# Designing a minibinder against a shikimate dehydrogenase domain

Target: MKQYGLIGKTLDHSFSKSYFENKFITEHIQNASYSNFPLESIEEFKLLIKKKTFSGLNITIPYKTSIIPFLDELSDEAKSISAVNTIHFKNDKLIGYNTDYHRLS

Starting binder: SEERRRRLREVEREARRRRERRRAEAGESASEEEEEEIEEEFVWLLIMLYGFAGSDSSVDEVLRFLRQ

Structure prediction before any mutation:
Amino acid sequence: MKQYGLIGKTLDHSFSKSYFENKFITEHIQNASYSNFPLESIEEFKLLIKKKTFSGLNITIPYKTSIIPFLDELSDEAKSISAVNTIHFKNDKLIGYNTDYHRLS
Amino acid sequence: SEERRRRLREVEREARRRRERRRAEAGESASEEEEEEIEEEFVWLLIMLYGFAGSDSSVDEVLRFLRQ
């Protein structure tokens, strides 16, 4: 089972979970899940990744910048903006990306 | 939000086309491991592209970022 999810502080207004759950059903993907992981502070992230093995995460406000010290590598775009909205877990490394880059000037 | 939903549908179609191409290139004799890798890439593309808001980025452009 591949674990995905959204990291943020208040996630009551997020539709990411329902979007991905519906998408996994309609695409017949049985080995993936997507959940909300609200954190009271970014320091809780390290405990979270000790308890669960993730394949990937999305990151929203307020943690897009403060999560960076916990990551092993950043894409060039994430470095340039100093913000991460996506983490890829590969080969025991956490690689941060920012797919919002093209929205900026 | 209508524009965002339209954009998500376009990105989803691009990701499906890539999955179909990879399955065609692998052929009927593809191993279970190859099929799992193709599916994992598809899910990962959805994860990456869901974060986009108002971008015209394509699946190929996202993959180029990932493979630097």
């Amino acid at each position: 089972m591949k674990q995905y999810g959204l990291i943020g502080k208040t996630l009551d207004h997020s539709f990411s979970k329902s979007y991905f759950e519906n998408k996994f059903i309609t695409e017949h993907i049985q080995n993936a899940s997507y959940s909300n992981f609200p954190l009271e502070s970014i320091e809780e992230f390290k405990l979270l990744i000790k308890k669960k093995t993730f394949s990937g995460l999305n990151i929203t406000i307020p943690y897009k910048t403060s999560i960076i010290p916990f990551l092993d590598e950043l894409s060039d775009e994430a470095k340039s903006i100093s913000a991460v909205n996506t983490i890829h877990f590969k080969n025991d490394k956490l690689i941060g990306y920012n797919t919002d880059y093209h929205r900026l000037s | 939000s209508e524009e965002r939903r339209r954009r998500l549908r376009e990105v989803e179609r691009e990701a499906r086309r890539r999955r179909e191409r990879r399955r065609a290139e692998a052929g009927e004799s593809a191993s279970e491991e190859e099929e799992e890798e193709i599916e994992e890439e598809f899910v990962w593309l959805l994860i990456m592209l869901y974060g986009f808001a108002g971008s015209d980025s394509s699946v190929d452009e996202v993959l180029r970022f990932l493979r630097q």

The target comes from a Flavobacteriales protein containing the N-terminal substrate-binding domain of shikimate dehydrogenase. The site spans a target helix carrying Y19, F20, K23, F24 and E27, strands carrying Y4, Y34, N58, T86 to H88 and Y97, and a loop around T99. The 68-residue binder lays helix 2 across this surface, with helix 1 alongside and a loop leading to helix 3.

All structures and outcomes here are model predictions, and none has been checked by experiment. Each variant is compared with the template, the best design up to that point. Mutations are always in the binder, and the residues they contact belong to the target.

## Helix 2 and the target's strands

Q: W44 rests against the target's T86, I87, H88 and Y97, while L66 makes no lasting contact. What do W44S and L66R do together?

A: Predicted binding is greatly reduced, and the binder cannot be placed reliably. Serine probably leaves the ring's space empty, though arginine at 66 could also disturb the binder's fold.

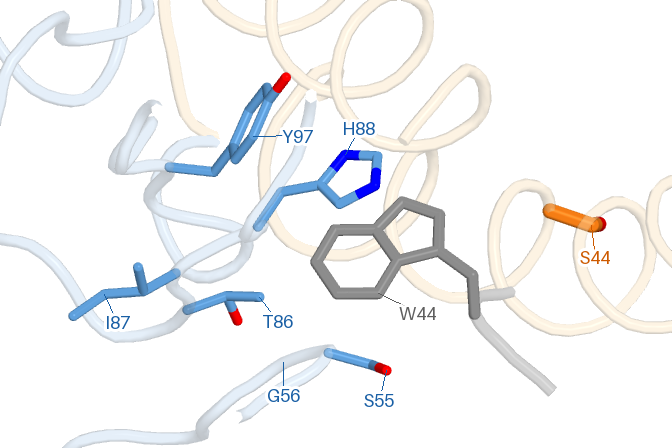
W44S near target T86, I87, H88 and Y97, with the variant overlaid on the earlier pose; in close-ups the old side chain is gray, the new one orange and target residues blue. Here and below, any dashes link polar atoms that lie close in one sampled model; the description keeps to bonds found in a majority of the models.

Q: E36 grazes K2 and N31, and V43 nestles among Y4, F24 and I29. How do E36Q and V43M fare?

A: The pair is predicted to be harmful, leaving the binding mode uncertain. Methionine may be too long for valine's niche, but its effect is not isolated.

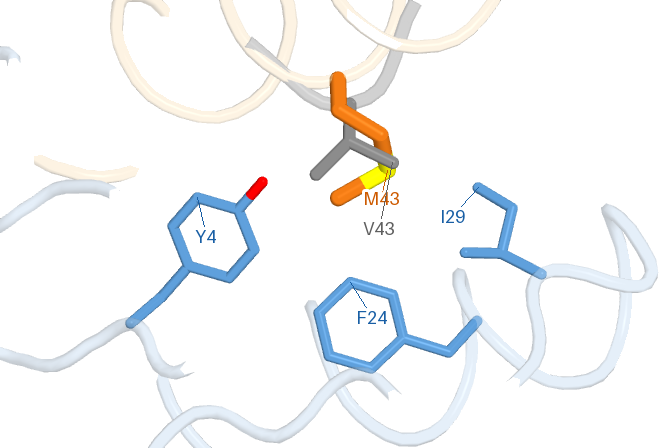
V43M beside target Y4, F24 and I29.

## Helix 1 and the charged rim

Q: R16 forms a salt bridge with E27 but lies near the similarly charged K23. What happens with R16H?

A: Predicted binding is essentially unchanged, so the template stays. Histidine touches E27 and hydrogen-bonds to it. Losing the repulsion from K23 may offset losing the salt bridge.

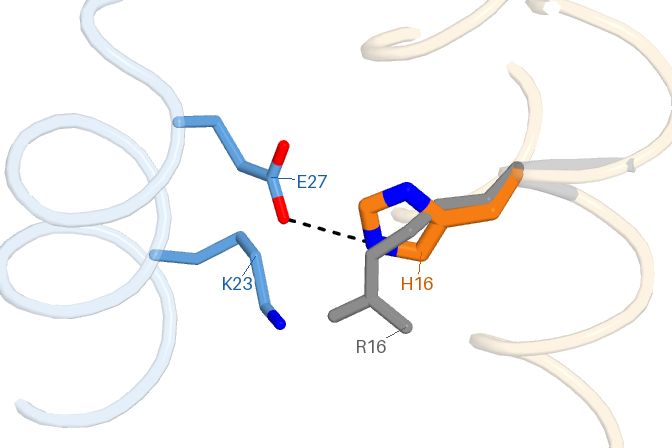
R16H with target K23 and E27.

Q: What if R16M replaces that same salt bridge, along with F65T and L66V at positions with no steady hold on the target?

A: The combination is predicted to be harmless, but brings no gain and is not kept. M16 only brushes E27, and T65 and V66 make no lasting contact. The bridge from position 16 appears dispensable.

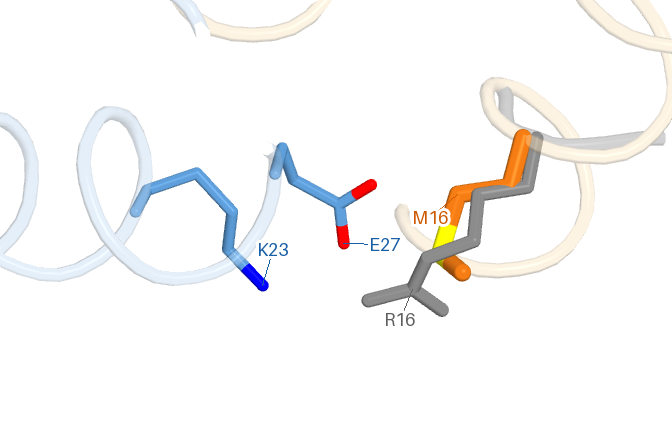
R16M with target K23 and E27.

## The hydrophobic centre

Q: I47 sits against Y4, F20 and Y34, and its backbone hydrogen-bonds to N58. What is the effect of I47Y?

A: It is predicted to be very harmful, and no dependable complex emerges. Tyrosine probably crowds this pocket and brings a hydroxyl into largely nonpolar surroundings.

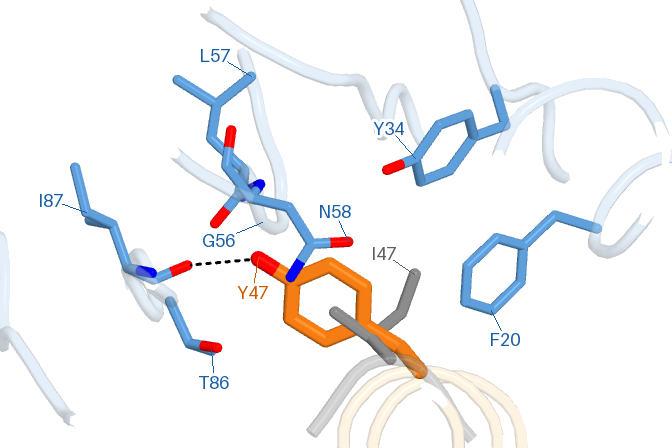
I47Y among target F20, Y34, N58 and T86.

Q: R19 pairs with E27, I47 occupies its pocket, and Y50 lies along S16, Y19 and F20, hydrogen-bonding to S16. What follows from R19A, I47V and Y50G?

A: Predicted binding is reduced, and the binder's position becomes unclear. Y50G is a plausible cause, since glycine removes a broad contact and favors helices poorly, but all three side chains shrink at once.

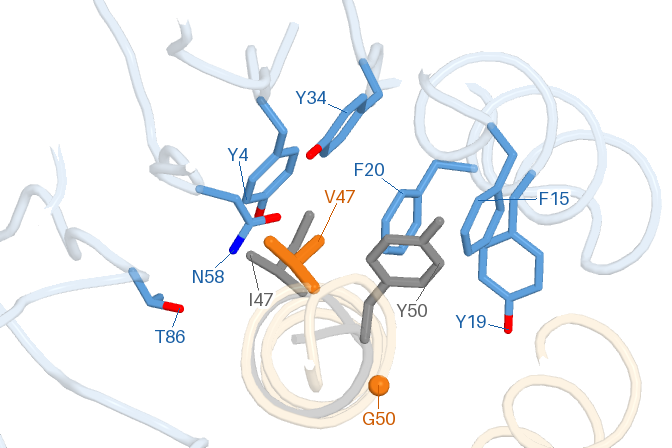
I47V and Y50G near target Y4, Y19, F20 and Y34.

Q: W44 covers T86 to H88 and Y97, while E61 has no stable partner. How does W44F with E61I compare?

A: Predicted binding is improved, and this variant becomes the template. F44 keeps tryptophan's partners and adds G56, while I61 meets E77. The binder's R64 gains a salt bridge to E77 and its E40 a hydrogen bond to target S55, though its E12 loses the bond to Y19. A smaller ring may seat better, or removing the acid at 61 may ease helix 3 toward E77.

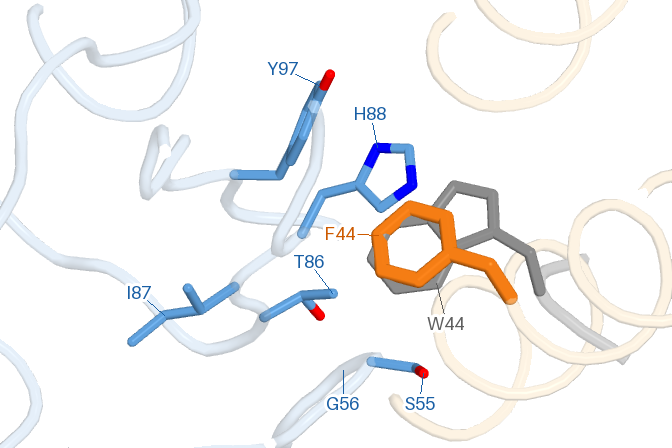
W44F against target G56, T86, I87, H88 and Y97.

Q: R16 bridges to E27, F44 lies on the strands, and I47 contacts Y4, F20 and Y34. What about R16P, F44L and I47T?

A: Together they are predicted to be highly harmful, with no trustworthy placement of the binder. Proline can break helix 1, leucine lacks a flat ring, and threonine puts a polar group in the pocket. Any of these could contribute.

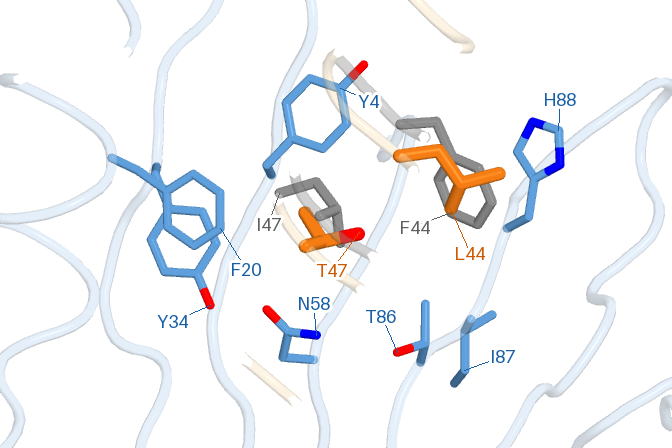
I47T and F44L near target Y4, F20, Y34, T86 and H88.

## The centre and its polar borders

Q: E12 forms a salt bridge with K23, and R64 forms one with E77. What do E12D and R64I change?

A: Predicted binding is reduced. D12 still pairs with K23, but I64 has no steady contact, and the binder's E40 loses its bond to target S55. The missing bridge to E77 is the likelier cause, though it is not tested alone.

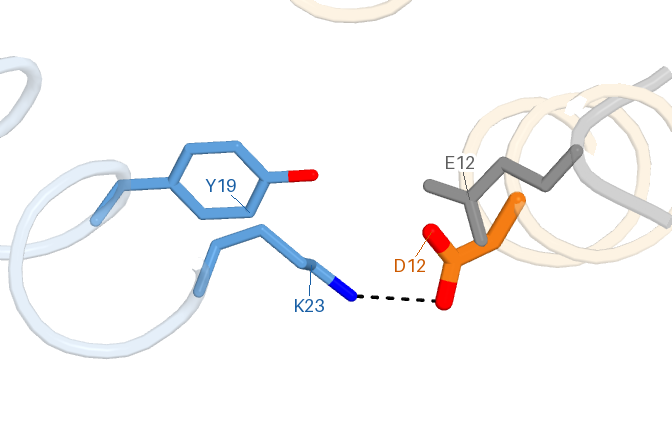
E12D beside target Y19 and K23.

Q: How does I47V behave alone, given isoleucine's contacts with Y4, F20, Y34 and N58?

A: It is predicted to be harmless, and the template retains isoleucine. Valine keeps Y4 and F20 but loses Y34 and the bond to N58. The binder's F52 picks up I59, T60 and N85, perhaps compensating. This points to R19A or Y50G in the earlier variant containing I47V, although its template was different.

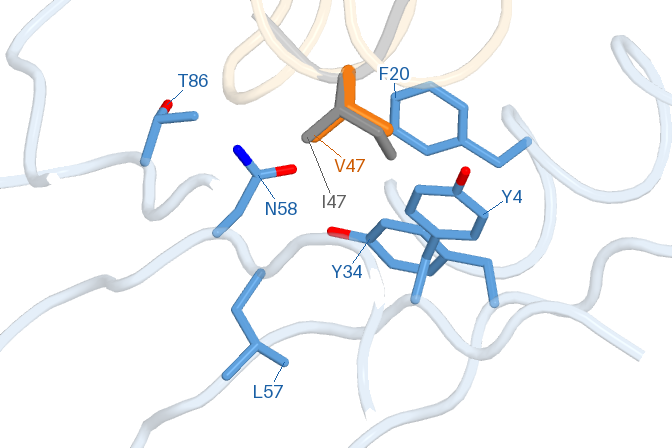
I47V among target Y4, F20, Y34 and N58.

Q: F44 spans G56, T86 to H88 and Y97, I47 sits in its pocket, and G51 skims N85 and T99. What comes of F44Y, I47F and G51Q?

A: The set is predicted to be harmful. F47 reaches additional residues, including G56, L57 and T86, and Q51 hydrogen-bonds to N58, N85 and T99. However, Y44 holds only H88, and the binder's M48 leaves Y97. The added bulk may shift helix 2 away from the strands, outweighing the new contacts.

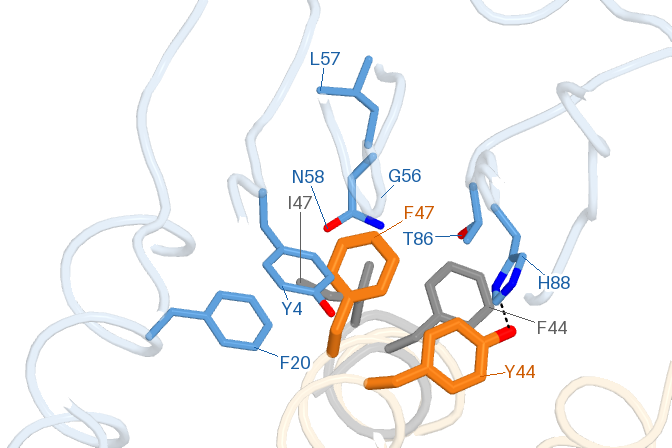
I47F and F44Y with target Y4, F20, T86 and H88.

Q: F42 leans on E27 and I29. What does F42R do?

A: This mutation is predicted to be helpful and is carried forward. R42 keeps the I29 contact, forms a salt bridge with E27 and hydrogen-bonds to its backbone, while the binder's R16 gives up its own bridge. Arginine likely suits this edge because its stem can cover I29 while its tip meets the acid.

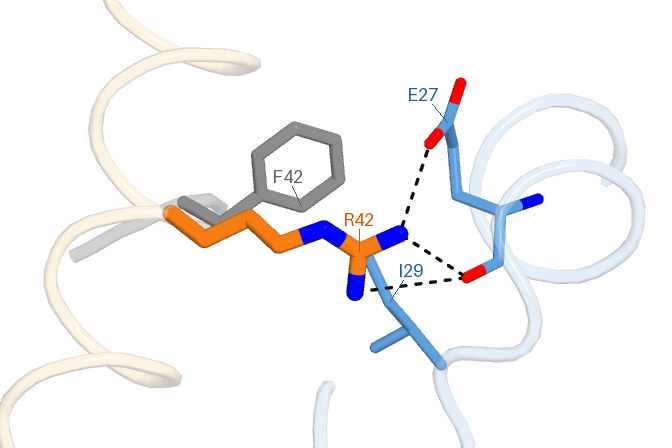
R42, from the F42R mutation, beside target E27 and I29.

Q: F44 now touches G56 and T86 to H88, and Y50 contacts S16, Y19 and F20, with a hydrogen bond to S16. How do F44I and Y50F fare?

A: Predicted binding is reduced. I44 retains only H88, while F50 keeps the ring contacts but loses the hydrogen bond. The binder's I47 also leaves Y4. Poorer coverage of the strands may matter, as may the missing hydroxyl.

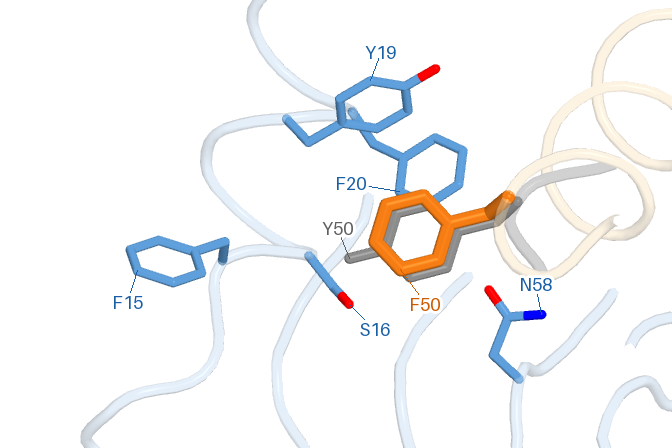
Y50F near target S16, Y19 and F20.

## The loop, helix 3 and their neighbours

Q: The binder's A53 shares a backbone hydrogen bond with T99 and touches D100 and H102, its S55 bonds to the Y101 backbone, and its F65 meets H88 and Y97. What results from A53G, S55T and F65L?

A: Predicted binding is improved, making this the new template. G53 has no lasting contact, T55 bonds to the T99 backbone, and L65 keeps Y97. The binder's F44 regains Y97 and its V43 reaches A32. A more flexible loop and a smaller residue at 65 may let the helices settle, but no single mutation can be credited.

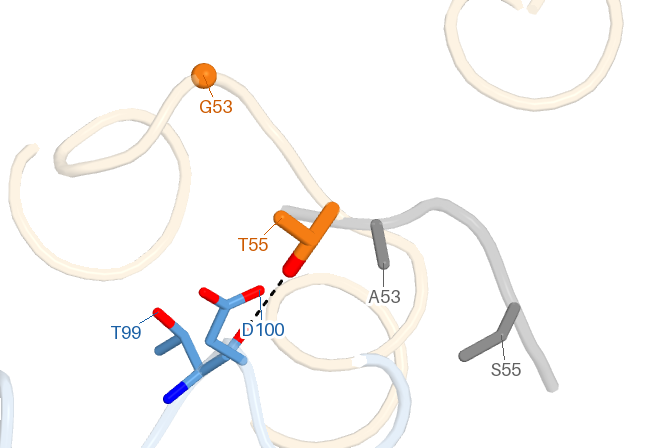
A53G and S55T near target T99 and D100, with the two binders superimposed.

Q: F44 lies over T86 to H88 and Y97, and F52 over N58, T60 and N85. What about F44I with F52W?

A: The pair is predicted to be strongly harmful. I44 touches only Y4 and H88, and W52 finds no stable contact. Isoleucine again covers less of the strands, and tryptophan may be too large for the loop's niche.

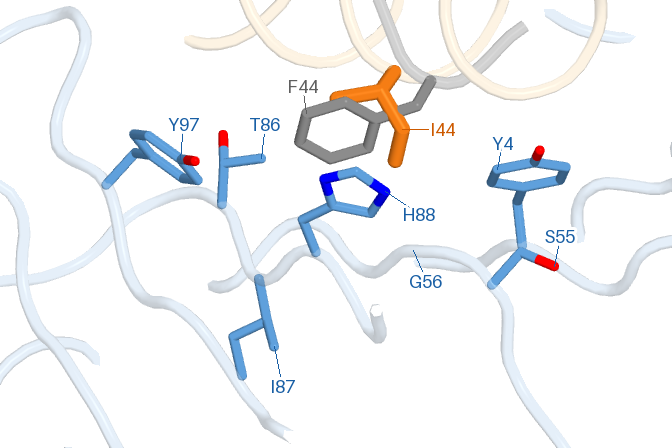
F44I with target Y4, T86, I87, H88 and Y97.

Q: The binder's S57 touches T99 and Y101 and hydrogen-bonds to the H102 backbone. What is the effect of S57A?

A: Predicted binding is sharply reduced. Alanine touches Y101 and H102 but cannot make the side-chain hydrogen bond, and the binder's I47 loses target G56 and L57. The serine hydroxyl probably anchors helix 3 and thereby helps position the rest.

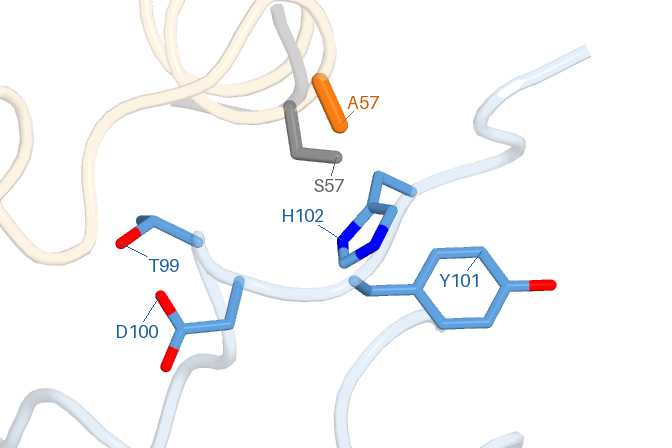
S57A beside target T99, Y101 and H102.

Q: M48 rests on T86 and Y97. What happens when M48L accompanies S57A, which removes the serine bonded to H102?

A: This variant is also predicted to be very harmful. L48 keeps methionine's partners and adds T99, while A57 touches only Y101. S57A alone gives a large drop, so leucine evidently offers no rescue, but its own effect remains unknown.

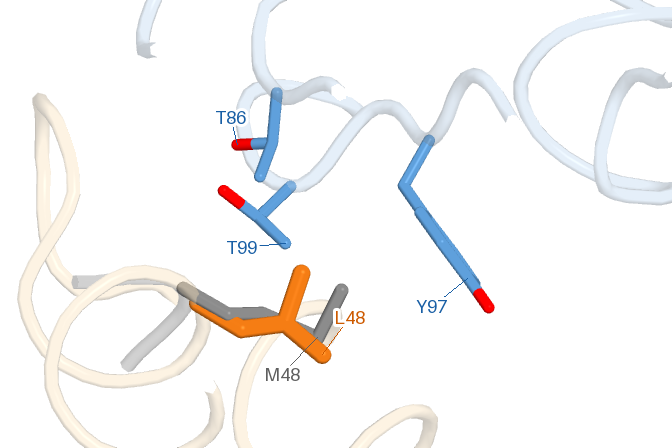
M48L against target T86, Y97 and T99.

Q: E12 pairs with K23, E39 just reaches I29, and S57 bonds to H102. How do E12Q, E39S and S57E perform?

A: Predicted binding is greatly reduced, with no convincing docked arrangement. Glutamate cannot donate serine's hydrogen bond and brings a negative charge near the target's D100. Losing the salt bridge to K23 may add to the cost.

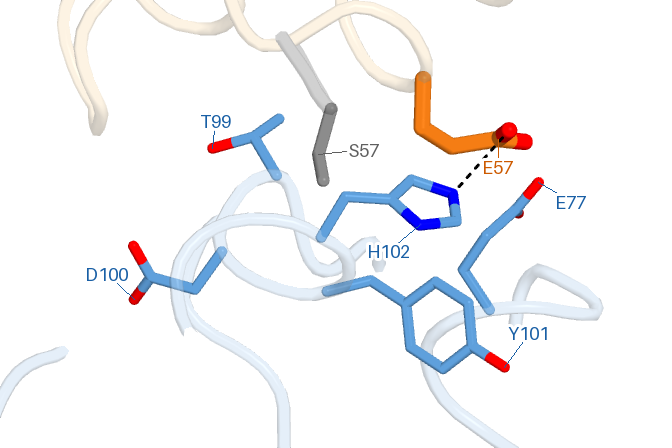
S57E near target T99, D100, Y101 and H102.

## What the target wants

The best design carries F42R, W44F, A53G, S55T, E61I and F65L. Its predicted binding is greatly improved over the start, and its interface is modelled with confidence.

Final binder: SEERRRRLREVEREARRRRERRRAEAGESASEEEEEEIEEERVFLLIMLYGFGGTDSSVDIVLRLLRQ

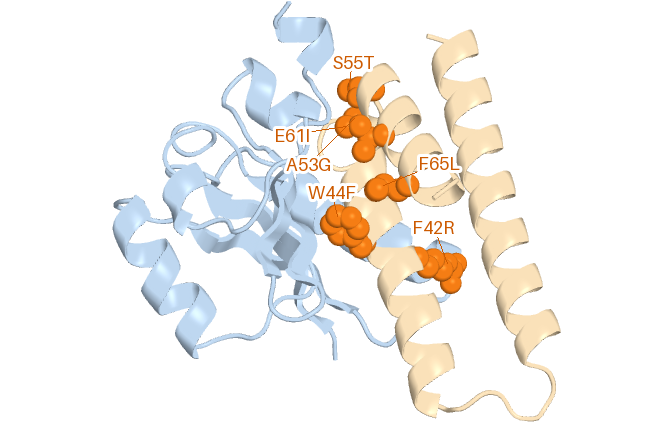
The whole final complex, with the target pale blue, the binder pale orange and side chains that differ from the start as orange spheres.

The predictions favor a closely fitted hydrophobic centre. That means valine at binder position 43, phenylalanine at 44 over the target's T86 to H88 and Y97, and isoleucine or valine at 47 against Y4 and F20. The binder's M48, Y50, F52, I61 and L65 extend this surface.

Around it, they favor arginine at 42 for the target's E27 and serine at 57 for the H102 backbone, each supported by a single mutation. The binder's E12, E40 and R64 pair with K23, K2 and E77, though their separate contributions are untested. Position 16 appears tolerant of histidine or methionine.

The clearest changes to avoid are tyrosine at 47 and loss of the hydroxyl at 57. Non-aromatic residues or tyrosine at 44, methionine at 43, phenylalanine at 47, glycine at 50 and tryptophan at 52 are also suspect, though each appears only alongside other mutations.